# Tuning a minibinder against lysin

The surface of lysin that this binder covers is made mostly of loops, where positively charged arginines lie near a tryptophan, a tyrosine and backbone groups available for hydrogen bonding. The binder is a helical minibinder of 64 residues.

Target sequence: MMIFDHMTVHASATPPSLDIGADWIRAEHLKRGWSDIGYHFVIKRDGMLEPGRPLSRTGAHVYGHNRKNLGVCLVGGVDEDGNPENNFTEAQFEALRVFISDQCGIYGIPLNNIKGHRDWSPDLNADGKISPNEYIKACPCFDVQEWLRGL

Starting binder sequence: QDYEALIGEASSYEELEERARILAMKDRSLGRRLVDANRRFFPGYTEDEIDDFLDDQLRYYADQ

Every structure here is a computer model, and every effect on binding is predicted from those models, not measured.

At the start, the binder meets lysin mainly through helix 3, with help from R28 in helix 2. Each candidate adds substitutions to the working design, the best one so far, and is compared with it. Lysin's residues are always marked as the target's; all others are the binder's.

## D56Y + Y61F + A62N

Q: Could D56Y + Y61F + A62N boost the binder's predicted affinity?

A: No, it likely reduces binding sharply. D56 hydrogen-bonds to target N66, Y61 has no lasting contact, and A62 only grazes target R32 and W34. The candidate cannot be placed reliably on lysin, so its new contacts are unknown. A bulky tyrosine may fit poorly where the small aspartate bonded.

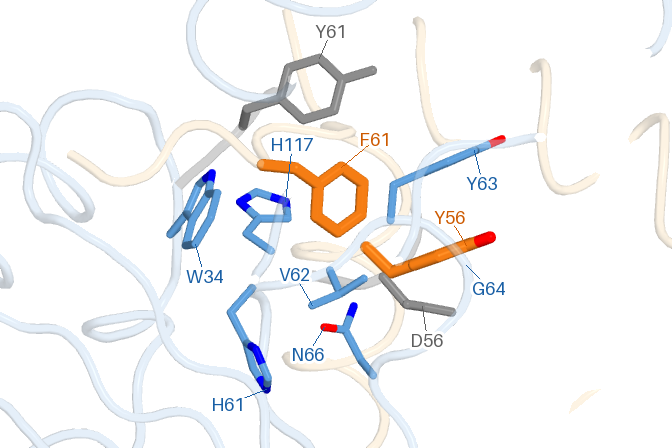
D56Y + Y61F near target W34, Y63 and N66, with old side chains gray, new ones orange and target residues blue. These views use one predicted model apiece and draw its polar contacts as dashes; some don't hold up in repeat predictions, and the text doesn't count them.

## D48Q + D52Y + A62W

Q: Is D48Q + D52Y + A62W expected to weaken or strengthen the association?

A: It is expected to weaken it greatly. D52 forms salt bridges with target R53 and R57 and a hydrogen bond to the backbone of target T58, whereas D48 and A62 hardly reach lysin. No dependable complex emerges. Losing the charge at 52 is a plausible cause, though the large tryptophan could also interfere.

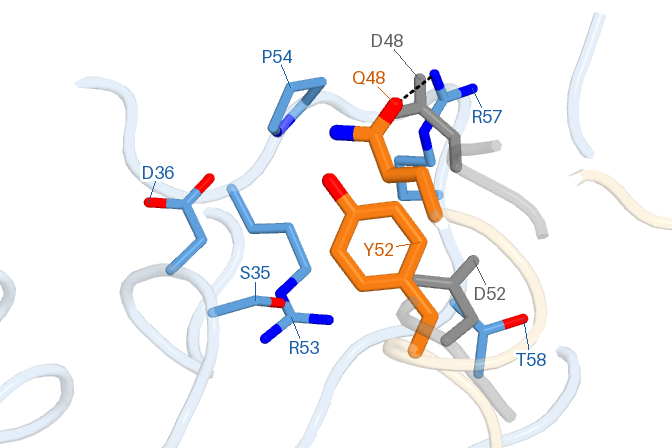
D52Y + D48Q beside target R53, R57 and T58.

## D52V + Y61Q

Q: How would predicted binding shift if the binder took on D52V + Y61Q?

A: It would likely weaken. Valine is nonpolar and cannot replace the salt bridges from D52 to the target arginines, while Y61 has no regular partner to lose. The candidate's position is uncertain, and the contacts do not explain why this drop is milder than the previous one.

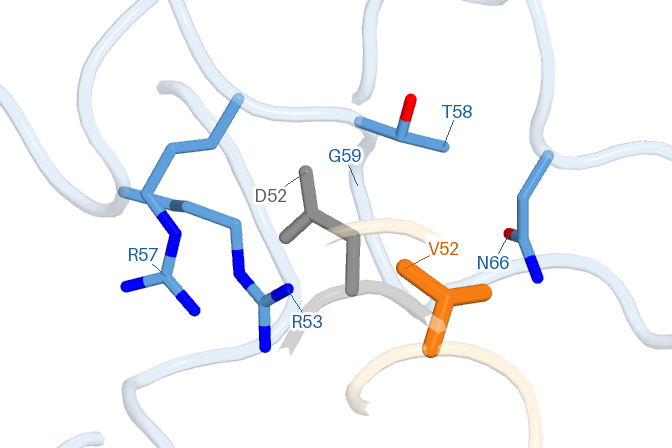
D52V with target R53, R57 and T58.

## D52S + Y61D

Q: I'm curious: does D52S + Y61D leave lysin bound more firmly in the model?

A: No, far less firmly, and with no clear modelled orientation. Serine is small and polar but uncharged, which suggests that polarity alone does not satisfy target R53 and R57. The new charge at 61 may carry its own cost.

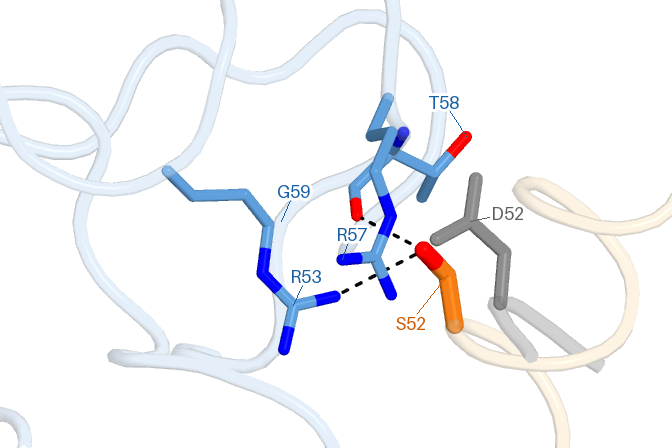
D52S next to target R53, R57, T58 and G59.

## K26R + D56E

Q: Could K26R + D56E raise the computed affinity for lysin?

A: Yes, it likely boosts binding. D56 reached only target N66. E56 keeps that hydrogen bond, adds one to the backbone of target G64 and rests against target Y63. Nearby, R59 gains contact with target A60.

Glutamate carries the same charge as aspartate on a side chain one carbon longer, and that reach seems to suit this loop. Position 26, in helix 1, makes no consistent contact before or after, so E56 is the likelier contributor, although neither is tested alone. Both substitutions enter the working design.

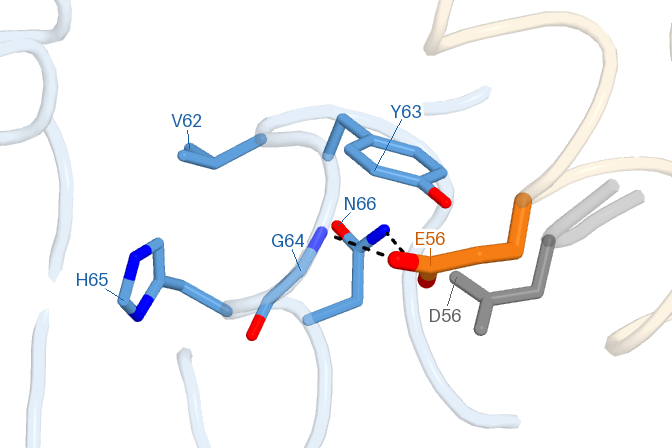
D56E alongside target Y63, G64 and N66.

## R59Y + D63Q

Q: Does R59Y + D63Q weaken or strengthen the modelled association?

A: It is predicted to weaken it severely. R59 lies along target W34 and the target stretch from A60 to Y63. D63 hydrogen-bonds to target H117 and the backbone of target Y63. With no trustworthy structure for the candidate, either the rigid ring at 59 or the lost charge at 63 could be responsible.

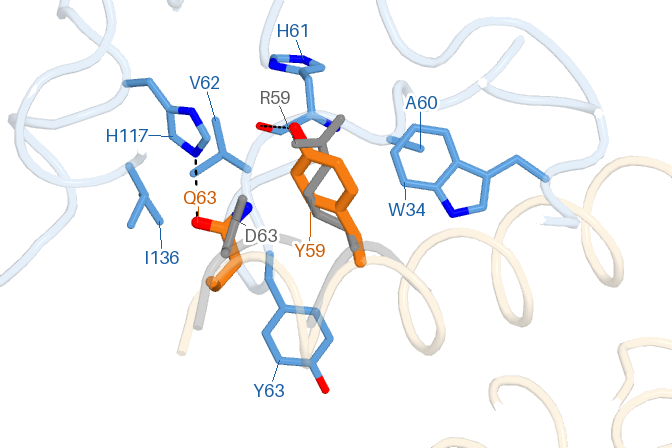
R59Y + D63Q among target W34, A60, Y63 and H117.

## D51N + D63K

Q: How would computed binding change with D51N + D63K?

A: It would likely fall steeply. D51 sits against target S35, and asparagine keeps its size while removing its charge. Lysine at 63 reverses the charge and cannot accept hydrogen bonds as aspartate does. That looks like the harsher change, but the candidate's placement is too doubtful to confirm it.

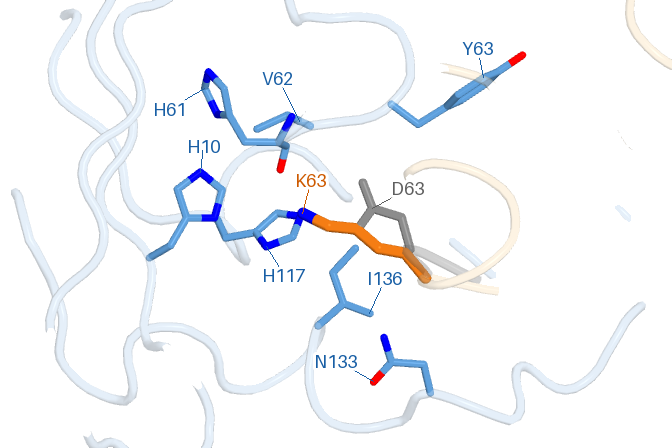
D63K, overlaid on the working design's pose, near target Y63, H117 and I136.

## D52Y + L58I + R59K

Q: Would you expect D52Y + L58I + R59K to hold lysin more firmly than the working design does?

A: No, the prediction is a much looser hold. No convincing arrangement is found, and tyrosine again removes the charge facing target R53 and R57. The milder swaps may also matter: isoleucine reshapes the side chain touching target G33 and W34, and lysine may lose R59's hydrogen bond to the backbone of target A60.

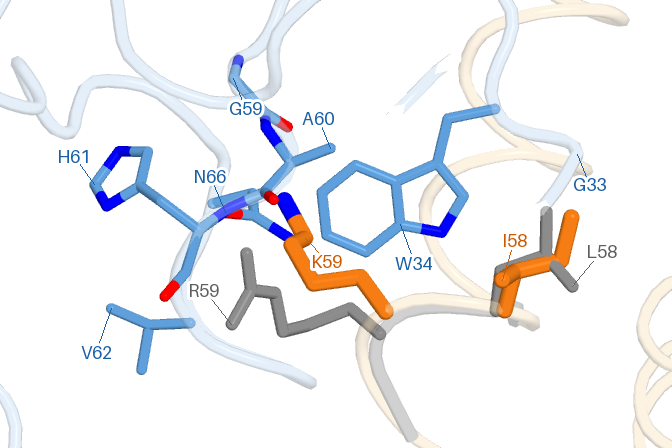
R59K + L58I, overlaid on the working design's pose, with target G33, W34 and A60.

## D52Y + D63F

Q: Could D52Y + D63F improve predicted affinity?

A: No, it likely cuts binding heavily. Aromatic rings replace the acid paired with target R53 and R57 and the acid bonded to target H117. The model settles on no reliable complex, so added nonpolar surface appears to be a poor trade for these polar contacts.

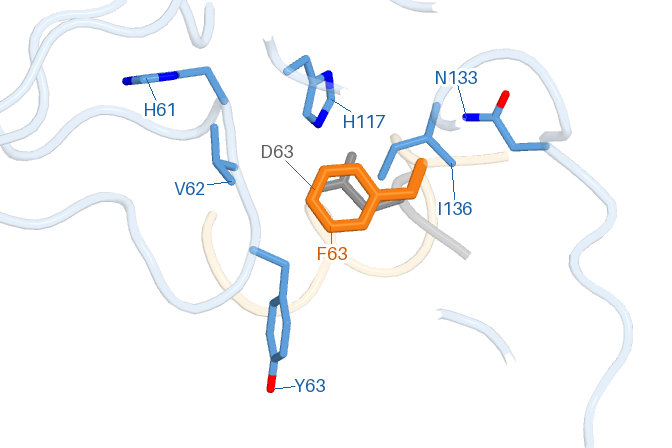
D63F, superimposed on the working design's pose, beside target Y63, H117 and I136.

## D55R + R59Y + D63S

Q: Is D55R + R59Y + D63S predicted to loosen or tighten the association?

A: It is predicted to loosen it greatly. D55 hydrogen-bonds to target S35, touches target W34 and shares target R53 and R57 with D52. An arginine here would probably repel those positive partners. The contacts of R59 and D63 are also at risk, and the binding geometry is unresolved.

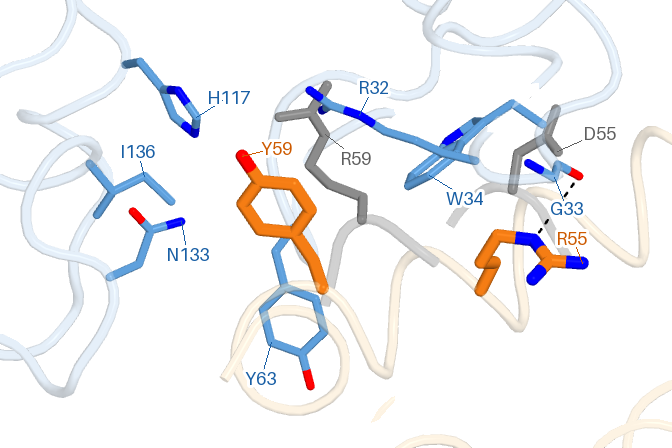
R59Y + D55R with target R32, W34 and Y63.

## R28Q + L58F

Q: What would happen to modelled binding with R28Q + L58F?

A: It would likely become much weaker. R28 hydrogen-bonds to the backbone of target G33 and leans on target S35, while L58 nestles against target G33 and W34. Glutamine may be too short and phenylalanine too bulky for this loop, though there is no credible structure to check.

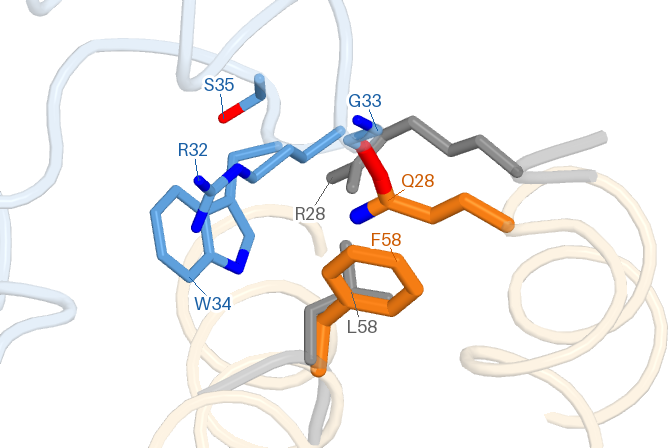
L58F + R28Q around target G33, W34 and S35.

## D55E + Q57E + Q64N

Q: I wonder whether D55E + Q57E + Q64N gives a firmer predicted grip on lysin?

A: No, the predicted grip is far weaker. D55 sits among target W34, S35, R53 and R57, where a longer acid may disturb the hydrogen bonds despite keeping the charge. Q57 only brushes target Y63, and Q64 bonds to target S131 through its own backbone. D55E is thus the main suspect, but the new contacts cannot be established.

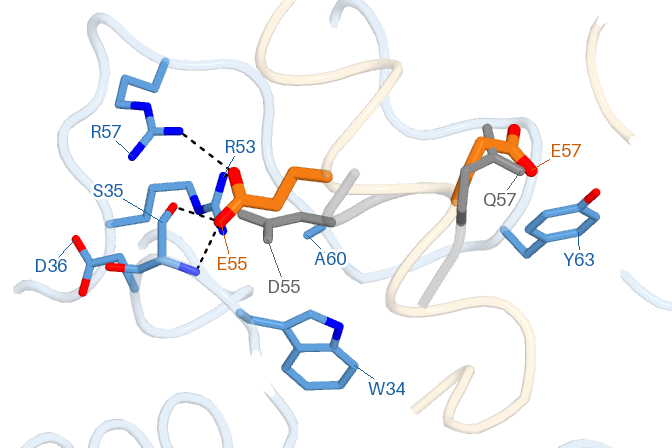
D55E + Q57E near target S35, R53, R57 and Y63.

## D48M + D52A

Q: Could D48M + D52A increase the expected affinity?

A: No, it likely lowers binding a great deal. D48 only skims target R57, but alanine at 52 can form neither the salt bridges nor the side-chain bond to target T58. The binder has no well-defined placement, like every candidate so far that lacks D52.

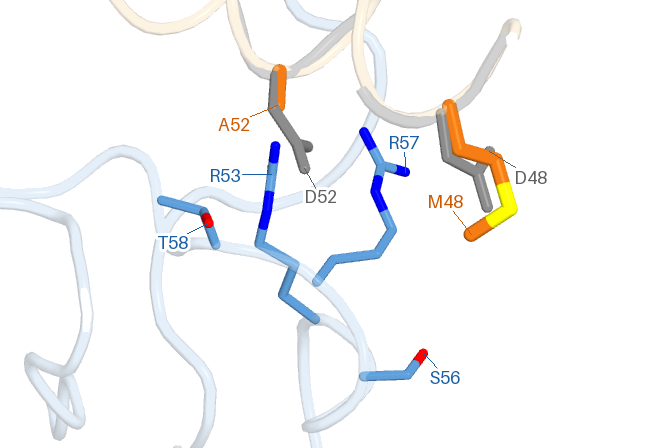
D52A + D48M, overlaid on the working design's pose, by target R53, R57 and T58.

## D48M + R59G + A62D

Q: Does D48M + R59G + A62D weaken or strengthen the computed association?

A: It is predicted to strengthen it. M48 now lies against target R57, whose long side chain offers methionine a surface to pack along. A62 touched target W34; D62 instead forms a salt bridge with target R32, and its backbone hydrogen bond moves from target N133 to target K137. Q57 gains packing and a hydrogen bond with target Y63, while D63 loses touch with target I136.

G59 gives up nearly all of the arginine's contacts, and glycine usually destabilizes a helix. Removing the bulk may let its neighbors settle closer, or the other gains may simply outweigh the loss. All three substitutions join the working design, with no way to divide the credit.

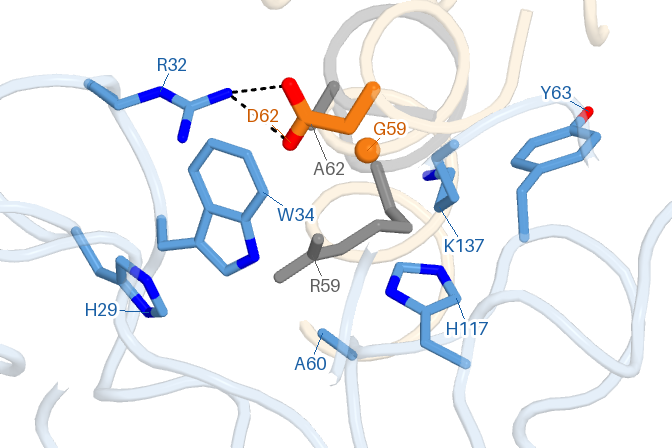
R59G + A62D among target R32, W34, Y63 and K137.

## E17K + D52E

Q: How would predicted binding respond to E17K + D52E?

A: It would probably weaken drastically. In the working design, E17 of helix 1 hydrogen-bonds to target Y63, and lysine reverses its charge. E52 stays acidic but may be too long to engage target R53, R57 and T58 together. Either could explain the lack of a dependable complex.

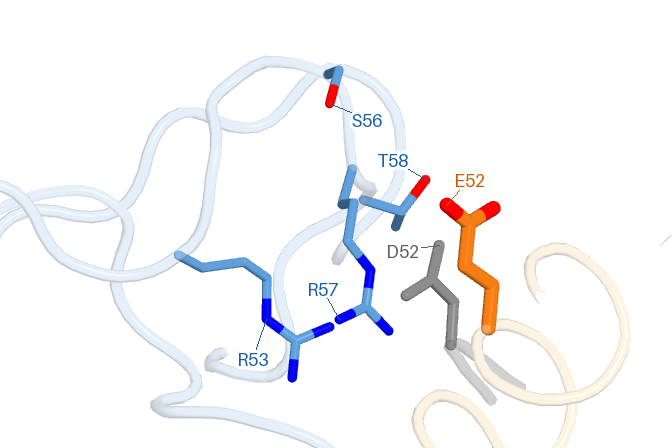
D52E beside target R53, R57 and T58.

## Y45F + E56D + Y60I

Q: I'd value your insight: is lysin predicted to be held more firmly with Y45F + E56D + Y60I?

A: No, likely far less firmly. E56D restores the shorter acid, which earlier reached target N66 but not target Y63 or G64. Y60I removes a ring resting on target Y63, while loop residue Y45 has no persistent contact. The fit is uncertain, but a poorer hold around that target tyrosine is a reasonable inference.

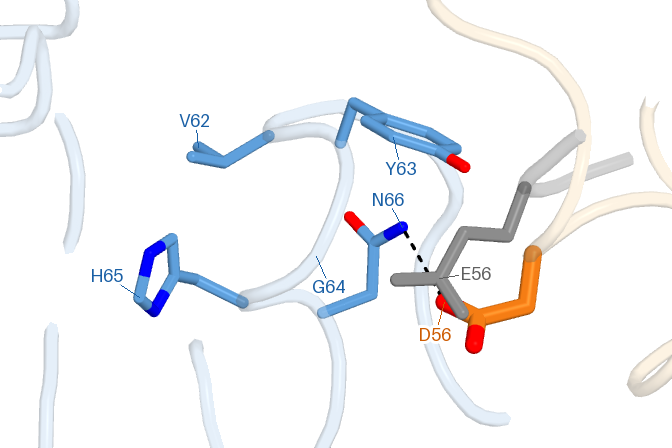
E56D next to target Y63, G64 and N66.

## D55S + Q57R

Q: Could D55S + Q57R boost modelled affinity?

A: No, it likely reduces binding by a wide margin. Serine cannot reproduce D55's salt bridges with target R53 and R57. Q57 now bonds to target Y63, where a longer, charged arginine may not fit. The candidate docks too ambiguously to separate these effects.

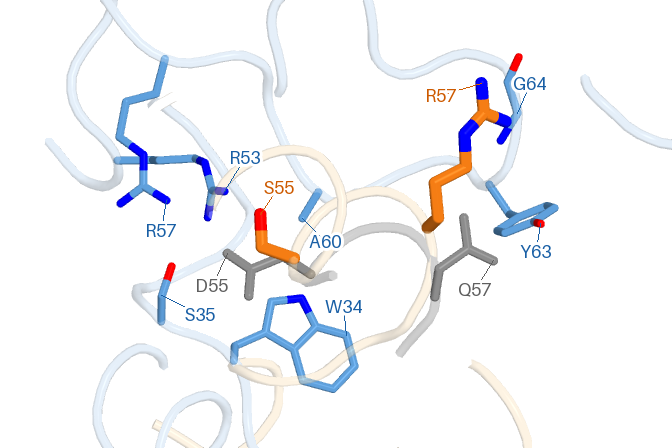
D55S + Q57R, superimposed on the working design's pose, with target S35, R53, R57 and Y63.

## Y60I + D63R

Q: Should we expect Y60I + D63R to weaken or strengthen the association?

A: The predicted association is much weaker. D63 now has a salt bridge with target K137 as well as its hydrogen bonds, so arginine would probably meet repulsion. Isoleucine also removes the ring at 60 that touches target Y63. No reliable structure shows which matters more.

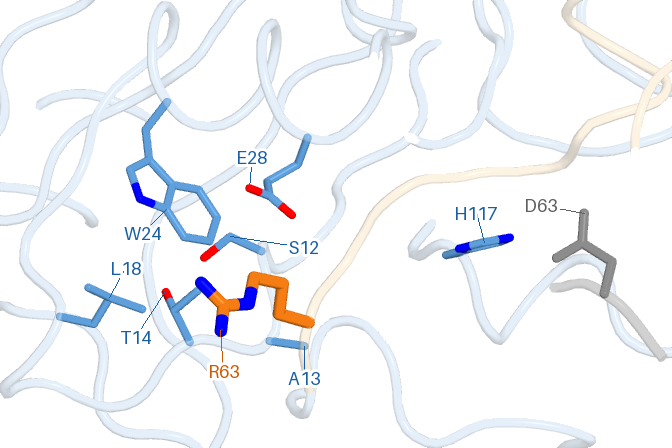
D63R with target W24, E28 and H117.

## The resulting design

The best design overall carries K26R + D48M + D56E + R59G + A62D. It is predicted to bind far better than the start, and its interface is modelled with confidence.

Final binder sequence: QDYEALIGEASSYEELEERARILAMRDRSLGRRLVDANRRFFPGYTEMEIDDFLDEQLGYYDDQ

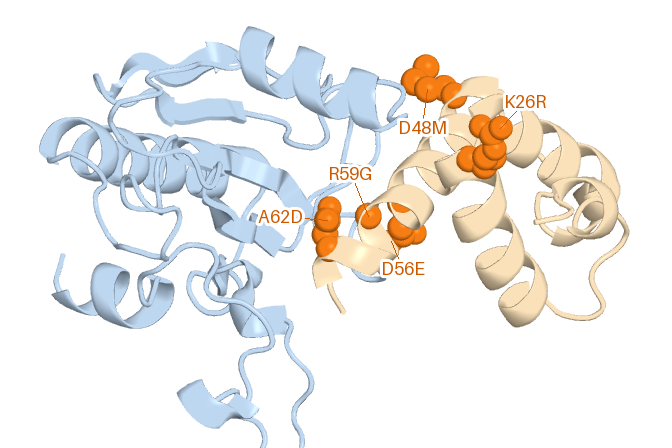
The whole final complex, with lysin pale blue, the binder pale orange and side chains that differ from the start as orange spheres.

## What lysin wants from a binder

The predictions favor an acidic helix with side chains of well-matched length. Short aspartates at 52 and 55 pair with target R53 and R57, and D63 engages target H117 and K137. Every candidate that replaces one of these fares worse, though always alongside other substitutions. At 56 the longer glutamate is favored, apparently because it reaches target Y63 and G64 as well as target N66.

Around these acids, the favored design keeps R28 and L58 on the target loop from G33 to S35, with D51 also touching target S35. It surrounds target Y63 with hydrogen bonds from E17, R21 and Q57 and the ring of Y60. Nonpolar M48, tiny G59 and acidic D62 are favored as a set, which shows that even a residue as well connected as R59 can be replaceable.

The predictions argue against neutral or positive residues in place of the key acids, against lengthening the acids at 52 or 55, and against introducing aromatic bulk along the contact face of helix 3.